# Side-chain replacements in an antibody Fv against a Burkholderiaceae DUF1840 protein

The starting design was an antibody Fv that used loops from both its heavy chain (HC) and light chain (LC) to sit against a DUF1840 domain-containing protein from Burkholderiaceae. All structures and binding effects described here came from computation, not measurement. Residues are numbered sequentially along each chain, without an antibody numbering scheme.

Target: MFTRVIEKEPIMLITFQSTASPDVVMLRDLAQYLLGLVGKRLGERGVIRRDELPGAIGRLEAAISEDVTAQAALEALHRSPGNQRESNHGLSQRAWPFLDMMREARKSDADIIWGL

Starting design: VH: EVQLVESGGGLVQPGGSLRLSCAASGLTLSDYQMRWVRQAPGKGLEWVSLITSDGSTGYADSVKGRFIISRHNSKNILYLQMNSLRAEDTAVYFCARALGSGALGVWGQGTAVTVSA VL: DIQLTQSPSFLSASVGDRVTITCRASQGIRGFLAWYQQKPGRAPKLLIYAAAILQSGVPSRFSGSGSGTVFTLTISSLQPEDFATYYCQQNLKKTSTFGQGTKLEIK

The two are predicted to dock like this:
Amino acid sequence: MFTRVIEKEPIMLITFQSTASPDVVMLRDLAQYLLGLVGKRLGERGVIRRDELPGAIGRLEAAISEDVTAQAALEALHRSPGNQRESNHGLSQRAWPFLDMMREARKSDADIIWGL
Amino acid sequence: EVQLVESGGGLVQPGGSLRLSCAASGLTLSDYQMRWVRQAPGKGLEWVSLITSDGSTGYADSVKGRFIISRHNSKNILYLQMNSLRAEDTAVYFCARALGSGALGVWGQGTAVTVSA
Amino acid sequence: DIQLTQSPSFLSASVGDRVTITCRASQGIRGFLAWYQQKPGRAPKLLIYAAAILQSGVPSRFSGSGSGTVFTLTISSLQPEDFATYYCQQNLKKTSTFGQGTKLEIK
């Protein structure tokens, strides 16, 4: 009889689920960062309840706006070609799938869950 | 403190109609998805109908076309209009408030409907 | 439709026992499963939602686990007030369905 010790999924990936949308999968570090922005801790499992979604969306949108503003201000100070403006990995791009999930969940009055 | 109270159940003949009411206190019905769930005597739970906060509705196949869920927002009352009733509709009917995950966090005490000749 | 099959349908146990009830879905439901307790003549009471999240006010001896198609409800140390019928419910689809129930009785 061969018995393998069952190991947890690589702790590098977190899957967020909502009945309103397909799963959103991201690296654990990004998940922890985005949840922190909206006032949540990653933990082993969790939920963003439907009634928390408006506030969470607002907090993430604000964080994205501050990041874009900082980038734009930096570009305005630099007269060089926009090398810093060509970053493809700003907060907006990294957060978009999660933000879209939250917006769809809000529309459908659904929770977002993770850690299963 | 949230409370749901069903009423309007009773004895009715096959083919008849009945309207159930669910009066809510401690919550605004139009902010939540609401559901009707029934339980036949000695049987398990069966989902019947839902209404979302934006007013979209859904029905179990067994009642589709015969039952109509609705609400009156200013009275804070949920309704289930039951038409063309059959013996298999005999059950205790519960109203319940859904969480965003679809689980039913608040239940009324139920109202009994008996469909018998 | 998504069918939920609970096992066992009937369970006899003593106060202090550890009890496990299984709910199996006919297709994947991700984490969208709830557990309810119902006593005779009463409305169901939500215990667990989203497979593993304990509802407010529910004793910590209740726990849930699972994802996909197989889910469990565990009562770690059975108390006299836990003798009841237990139902699982899938919430992936709007046409939500319940398991057939597990009646838990005193031995």

HC Tyr32 rested against the target's helical Arg50, which also hydrogen-bonded to the backbone of HC Asp31. In CDR-H3, HC Gly100 and Ser101 made backbone hydrogen bonds to target Asp111.

LC Arg30 and Phe32 covered the target stretch from Gln17 to Thr19, with Arg30 also reaching Asp23 and Phe32 reaching Ile113. In CDR-L2, LC Ala50, Ala52 and Ile53 lay against target Ile113, Arg45 and Val47, respectively.

Each step was built on and compared with the best design so far, called the reference.

## Step 1: LC p.Arg30Ala and LC p.Leu92Gly

Following LC p.Arg30Ala and LC p.Leu92Gly, the complex showed severely impaired predicted binding, and the starting design remained the reference.

LC Arg30 had leaned on target Gln17, hydrogen-bonded to the Ser18 backbone and formed a salt bridge with Asp23. LC Leu92 had only grazed target Thr19. The variant could not be placed reliably, so its contacts were unknown. Alanine cannot supply arginine's reach or charge, which made it the likelier culprit, although the replacements were not tested separately.

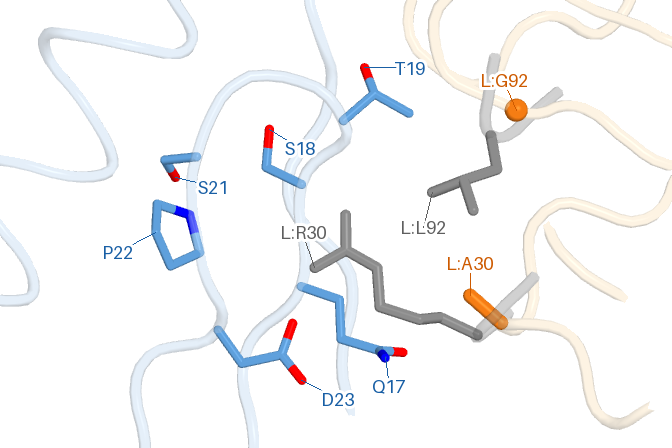
LC p.Arg30Ala and LC p.Leu92Gly near target Gln17, Ser18, Thr19 and Asp23, with old side chains in gray, new ones in orange and target residues in blue. Here and below, any dashes link polar atoms that lie close in one sampled model; the discussion ignores those that don't recur across predictions.

## Step 2: HC p.Gly100Tyr

The binder next received HC p.Gly100Tyr. The predicted outcome was a steep decline in binding, and the replacement was dropped.

HC Gly100 had shared a main-chain hydrogen bond with target Asp111, and with tyrosine no dependable pose emerged. Glycine permits close approach and backbone angles that other residues disfavor, so the loop may have needed either property.

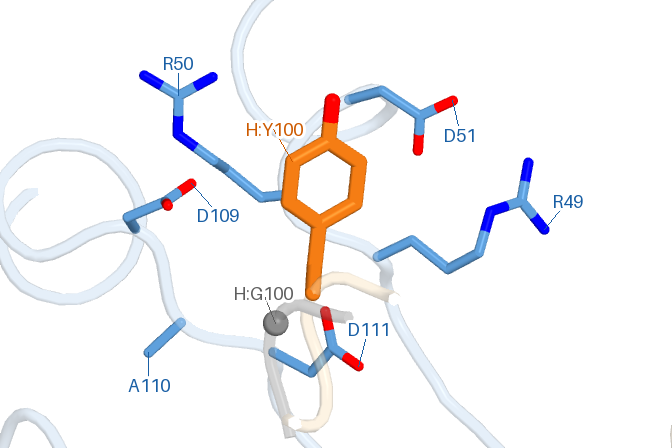
HC p.Gly100Tyr with target Arg50, Asp109 and Asp111.

## Step 3: HC p.Gln33Leu and HC p.Gly100Arg

HC p.Gln33Leu with HC p.Gly100Arg was predicted to be strongly affinity-reducing, and neither was kept.

HC Gln33 had made only marginal contact with target Asp109, while HC Gly100 had held the backbone link to Asp111. The variant's placement was uncertain. Arginine might seem suited to these acidic neighbors, but it could have disturbed the loop as tyrosine apparently had. A contribution from leucine could not be excluded.

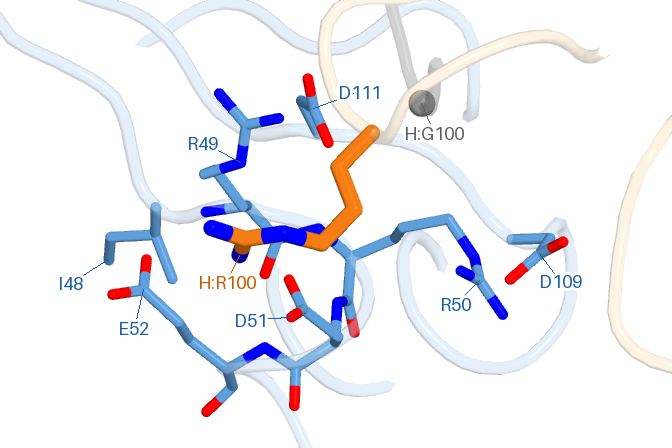
HC p.Gly100Arg laid onto the earlier design's pose, near target Arg50, Asp109 and Asp111.

## Step 4: HC p.Gly100Pro

HC p.Gly100Pro, compared with the reference, was predicted to reduce affinity sharply and was discarded.

Again, no trustworthy pose replaced the one linking HC Gly100 to target Asp111. Proline is compact, but it restricts the backbone and lacks an amide hydrogen. The result suggested that backbone geometry might matter here as well as space.

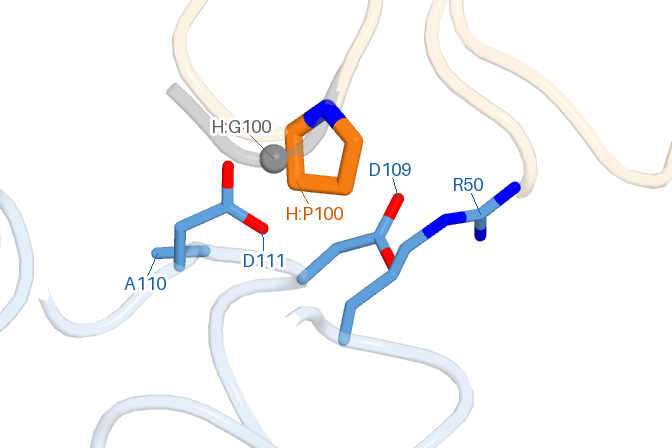
HC p.Gly100Pro beside target Arg50, Ala110 and Asp111.

## Step 5: LC p.Phe32Leu

After LC p.Phe32Leu, modelled binding was much weaker, so phenylalanine stayed.

The LC Phe32 ring had spread across target Gln17, Ser18, Thr19 and Ile113. The leucine variant had no convincing placement. Leucine is hydrophobic too, but its branched shape probably could not reproduce the fit of a flat ring.

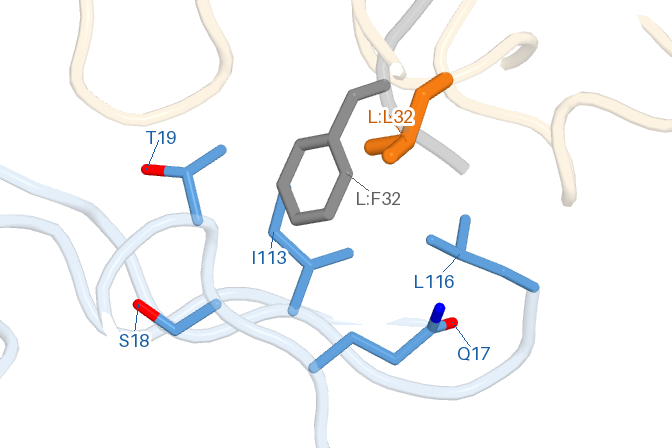
LC p.Phe32Leu with target Gln17, Ser18, Thr19 and Ile113.

## Step 6: HC p.Ser53Lys

The next replacement was HC p.Ser53Lys. The predicted outcome was an improvement in binding, and this design became the reference.

HC Ser53, in CDR-H2, had just brushed target Asp109. Lysine brought a positive charge close to target Arg50, which would ordinarily be unfavorable, so the contacts did not explain the gain. Attraction to the nearby Asp109 was one possibility, but no salt bridge was seen.

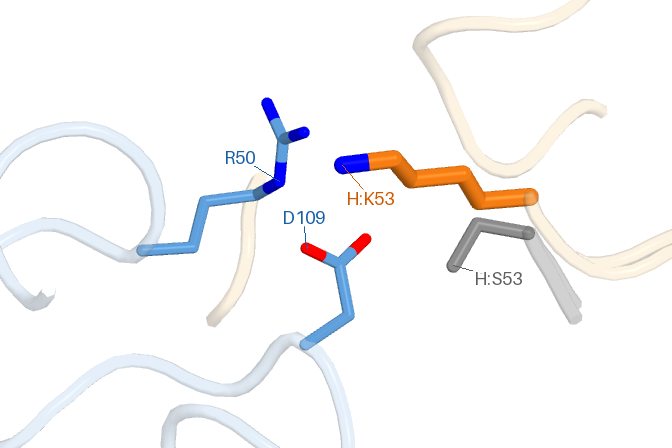
HC p.Ser53Lys with target Arg50 and Asp109.

## Step 7: LC p.Phe32Trp

LC p.Phe32Trp came out as heavily affinity-reducing in the prediction and was not carried forward.

Tryptophan kept an aromatic surface where LC Phe32 had covered target Gln17 to Thr19 and Ile113, yet the complex could not be modelled with confidence. With smaller and larger hydrophobes both faring poorly, this patch seemed to select for phenylalanine's particular size and shape.

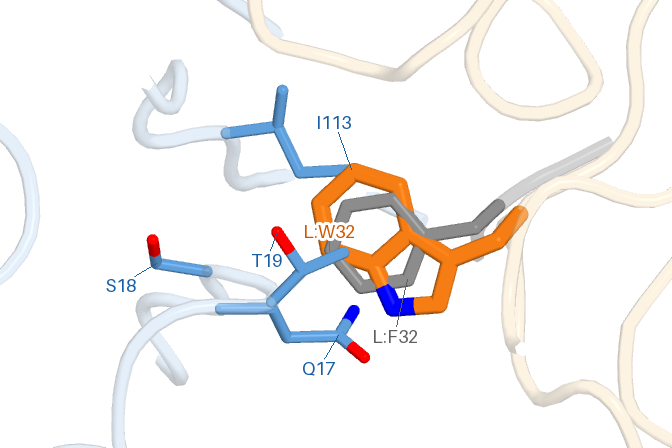
LC p.Phe32Trp against target Gln17, Ser18, Thr19 and Ile113.

## Step 8: HC p.Gly100Lys

Relative to the reference, HC p.Gly100Lys was expected to lower affinity greatly, and glycine was retained.

The HC Gly100 backbone bond to target Asp111 gave way to an unresolved pose. This time a positive side chain had been tested alone, and neither its flexibility nor its charge appeared to make up for losing glycine.

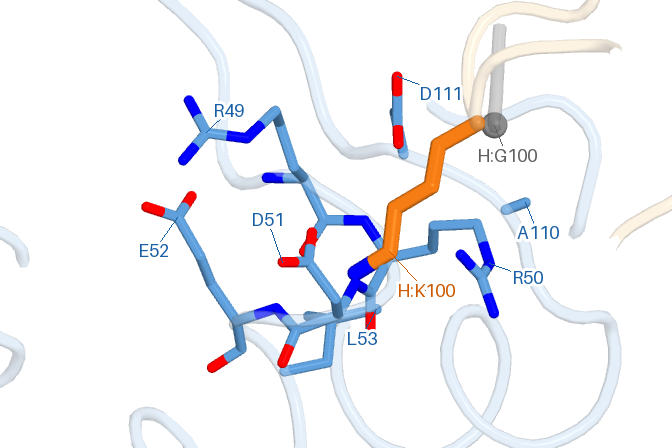
HC p.Gly100Lys superimposed on the earlier design's pose, near target Arg50, Asp51 and Asp111.

## Step 9: HC p.Gly100Glu and LC p.Arg30Ser

With HC p.Gly100Glu and LC p.Arg30Ser, computed binding was badly impaired, and the reference stood.

In the reference, HC Gly100 bonded to target Asp111, and LC Arg30 bonded to the backbones of target Ser18 and Ser21 while pairing with Asp23. The variant yielded no reliable pose. Glutamate probably shared the problem of the other glycine replacements, and serine is short and uncharged, so either could have been responsible.

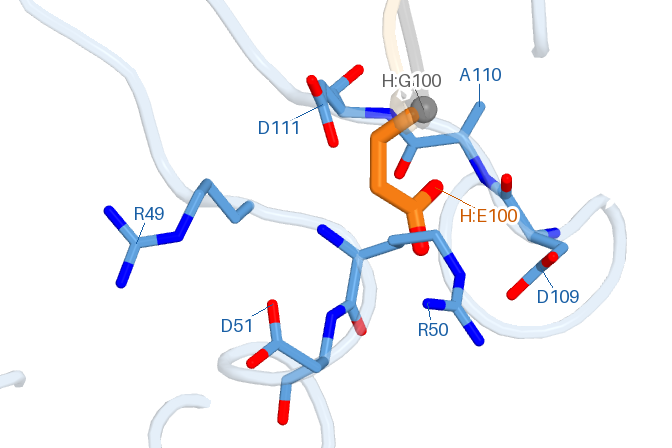
HC p.Gly100Glu laid onto the earlier design's pose, with target Arg49, Arg50 and Asp111.

## Step 10: LC p.Ala52Asp

The binder was then given LC p.Ala52Asp. Predicted binding fell steeply, and the replacement was set aside.

LC Ala52 had rested against target Arg45. Aspartate offered a complementary charge, but the variant could not be positioned with any certainty. A larger, polar group may have been hard to accommodate where a methyl group had sat.

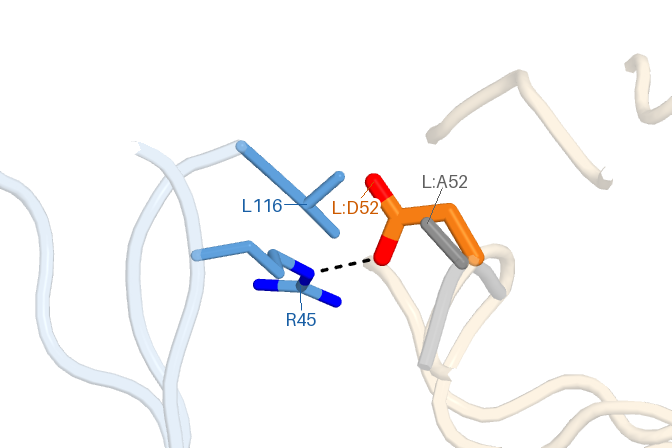
LC p.Ala52Asp near target Arg45 and Leu116.

## Step 11: LC p.Ala52Gly and LC p.Ile53Leu

LC p.Ala52Gly together with LC p.Ile53Leu was predicted to be affinity-enhancing, and both entered the reference.

LC Gly52 only skimmed target Arg45, where alanine had pressed against it. LC Leu53 kept isoleucine's contacts with the target strand at Gly46 and Val47 and extended them to Arg45. Removing the methyl group may have let the differently branched leucine settle along this stretch, but neither replacement could be credited alone.

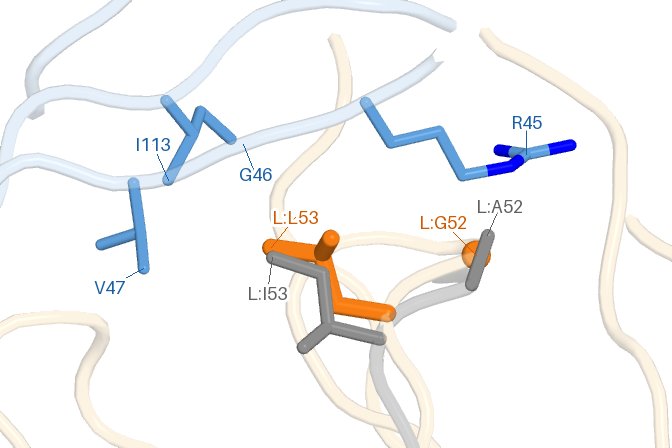
LC p.Ile53Leu and LC p.Ala52Gly with target Arg45, Gly46, Val47 and Ile113.

## Step 12: HC p.Asp31Asn and LC p.Gly52Ser

HC p.Asp31Asn with LC p.Gly52Ser was predicted to reduce affinity relative to the reference, and the pair was not adopted.

HC Asn31 preserved the backbone hydrogen bond to target Arg50, though it removed a negative charge. LC Ser52 turned a faint contact with target Arg45 into a hydrogen bond. Elsewhere, LC Gly31 lost its backbone bond to target Gln17, LC Phe32 left Ile113, and LC Leu53 left Val47. The new bond may have come at the price of shifting the light chain, although the asparagine's share was unknown.

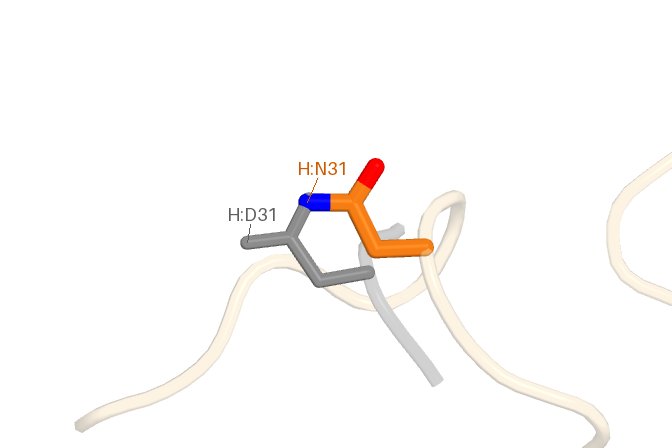
HC p.Asp31Asn, with no target residue close enough to be drawn.

## Step 13: LC p.Gly31Ser and LC p.Gly52Asp

Following LC p.Gly31Ser and LC p.Gly52Asp, the complex showed much poorer predicted binding, leaving the reference unchanged.

LC Ser31 hydrogen-bonded to target Gln17, as glycine's backbone had. LC Asp52 lay against target Arg45 and formed a salt bridge with it, and the LC Ala50 backbone gained a bond to the same arginine. However, LC Phe32 lost target Ile113, and LC Leu53 lost Gly46 and Val47. As in step 12, polar gains at Arg45 coincided with lost packing, which plausibly mattered more. Ser31 could also have contributed.

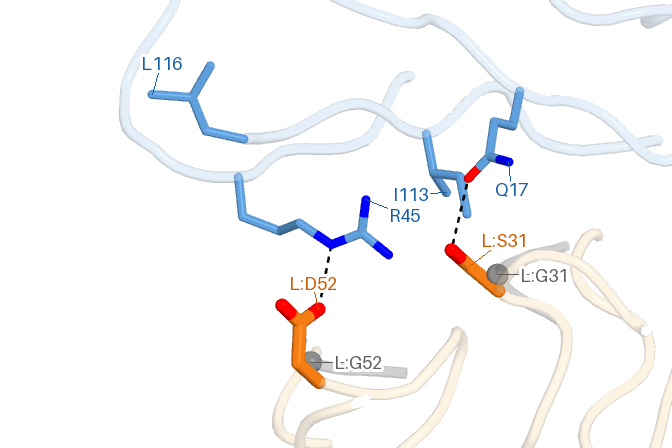
LC p.Gly31Ser and LC p.Gly52Asp with target Gln17, Arg45 and Ile113.

## Step 14: LC p.Arg30Tyr and LC p.Gly31Phe

The next replacements were LC p.Arg30Tyr and LC p.Gly31Phe. The computed outcome was a large decline in binding, and both were rejected.

LC Arg30 had engaged target Gln17, Ser18, Ser21 and Asp23, and the LC Gly31 backbone had bonded to Gln17. No credible pose was obtained with the aromatic pair. Tyrosine could not supply the salt bridge, and phenylalanine may have crowded the loop, but their effects were inseparable.

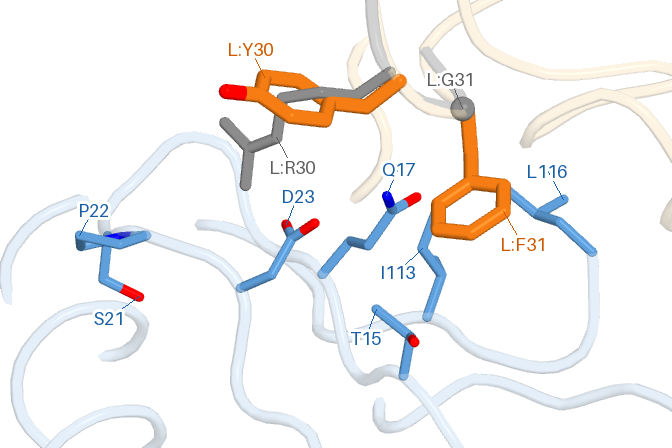
LC p.Arg30Tyr and LC p.Gly31Phe overlaid on the earlier design's pose, near target Gln17, Ser21 and Asp23.

## Step 15: LC p.Leu92Ser

LC p.Leu92Ser was predicted to be affinity-enhancing and became part of the reference.

This CDR-L3 position made only glancing contact with target Thr19 before and after, so the contacts offered no explanation. A small polar residue may simply have suited the interface edge. Leucine's dispensability also supported the suspicion that losing LC Arg30 had driven step 1.

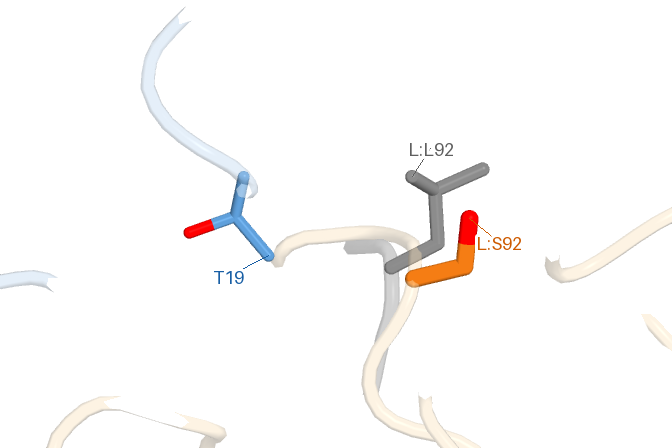
LC p.Leu92Ser beside target Thr19.

## The final design and what the target wanted

The best design came from step 15 and carried HC p.Ser53Lys, LC p.Ala52Gly, LC p.Ile53Leu and LC p.Leu92Ser. It was predicted to bind far better than the start, with a confidently modelled interface in which HC Lys53 also rested against target Asp109.

Final design: VH: EVQLVESGGGLVQPGGSLRLSCAASGLTLSDYQMRWVRQAPGKGLEWVSLITKDGSTGYADSVKGRFIISRHNSKNILYLQMNSLRAEDTAVYFCARALGSGALGVWGQGTAVTVSA VL: DIQLTQSPSFLSASVGDRVTITCRASQGIRGFLAWYQQKPGRAPKLLIYAAGLLQSGVPSRFSGSGSGTVFTLTISSLQPEDFATYYCQQNSKKTSTFGQGTKLEIK

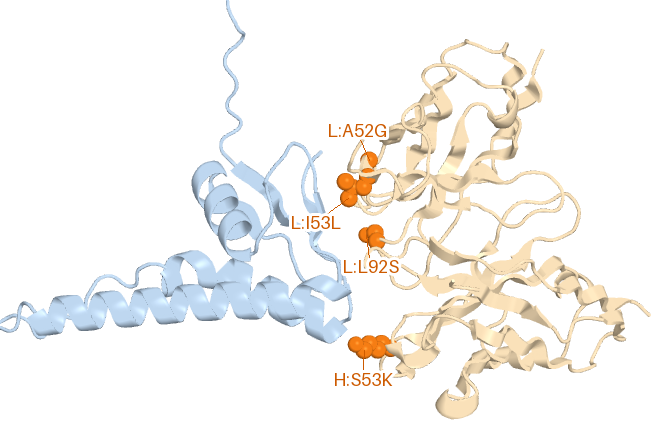
The whole final complex, with the target in pale blue, the binder in pale orange and side chains that differ from the start as orange spheres.

On the heavy chain, the predictions favored Gly100 for the backbone link to target Asp111, with aromatic, charged and proline alternatives all faring poorly. They preferred Lys53 to serine near target Asp109. HC Asp31 and Tyr32 held target Arg50, and HC Ser101 held Asp111, though none of these was tested alone.

On the light chain, they favored Phe32 over leucine or tryptophan against target Gln17 to Thr19 and Ile113. They also favored keeping Arg30 for the Ser18 to Asp23 loop and Gly31 beside Gln17, although those positions were only changed in pairs. Gly52 with Leu53 suited the target's Arg45 to Val47 stretch, and Ser92 suited the edge at Thr19.

Overall, the predictions argued against replacing the interface glycines, reshaping LC Phe32, or pursuing polar bonds to target Arg45 at the expense of packing on Val47 and Ile113.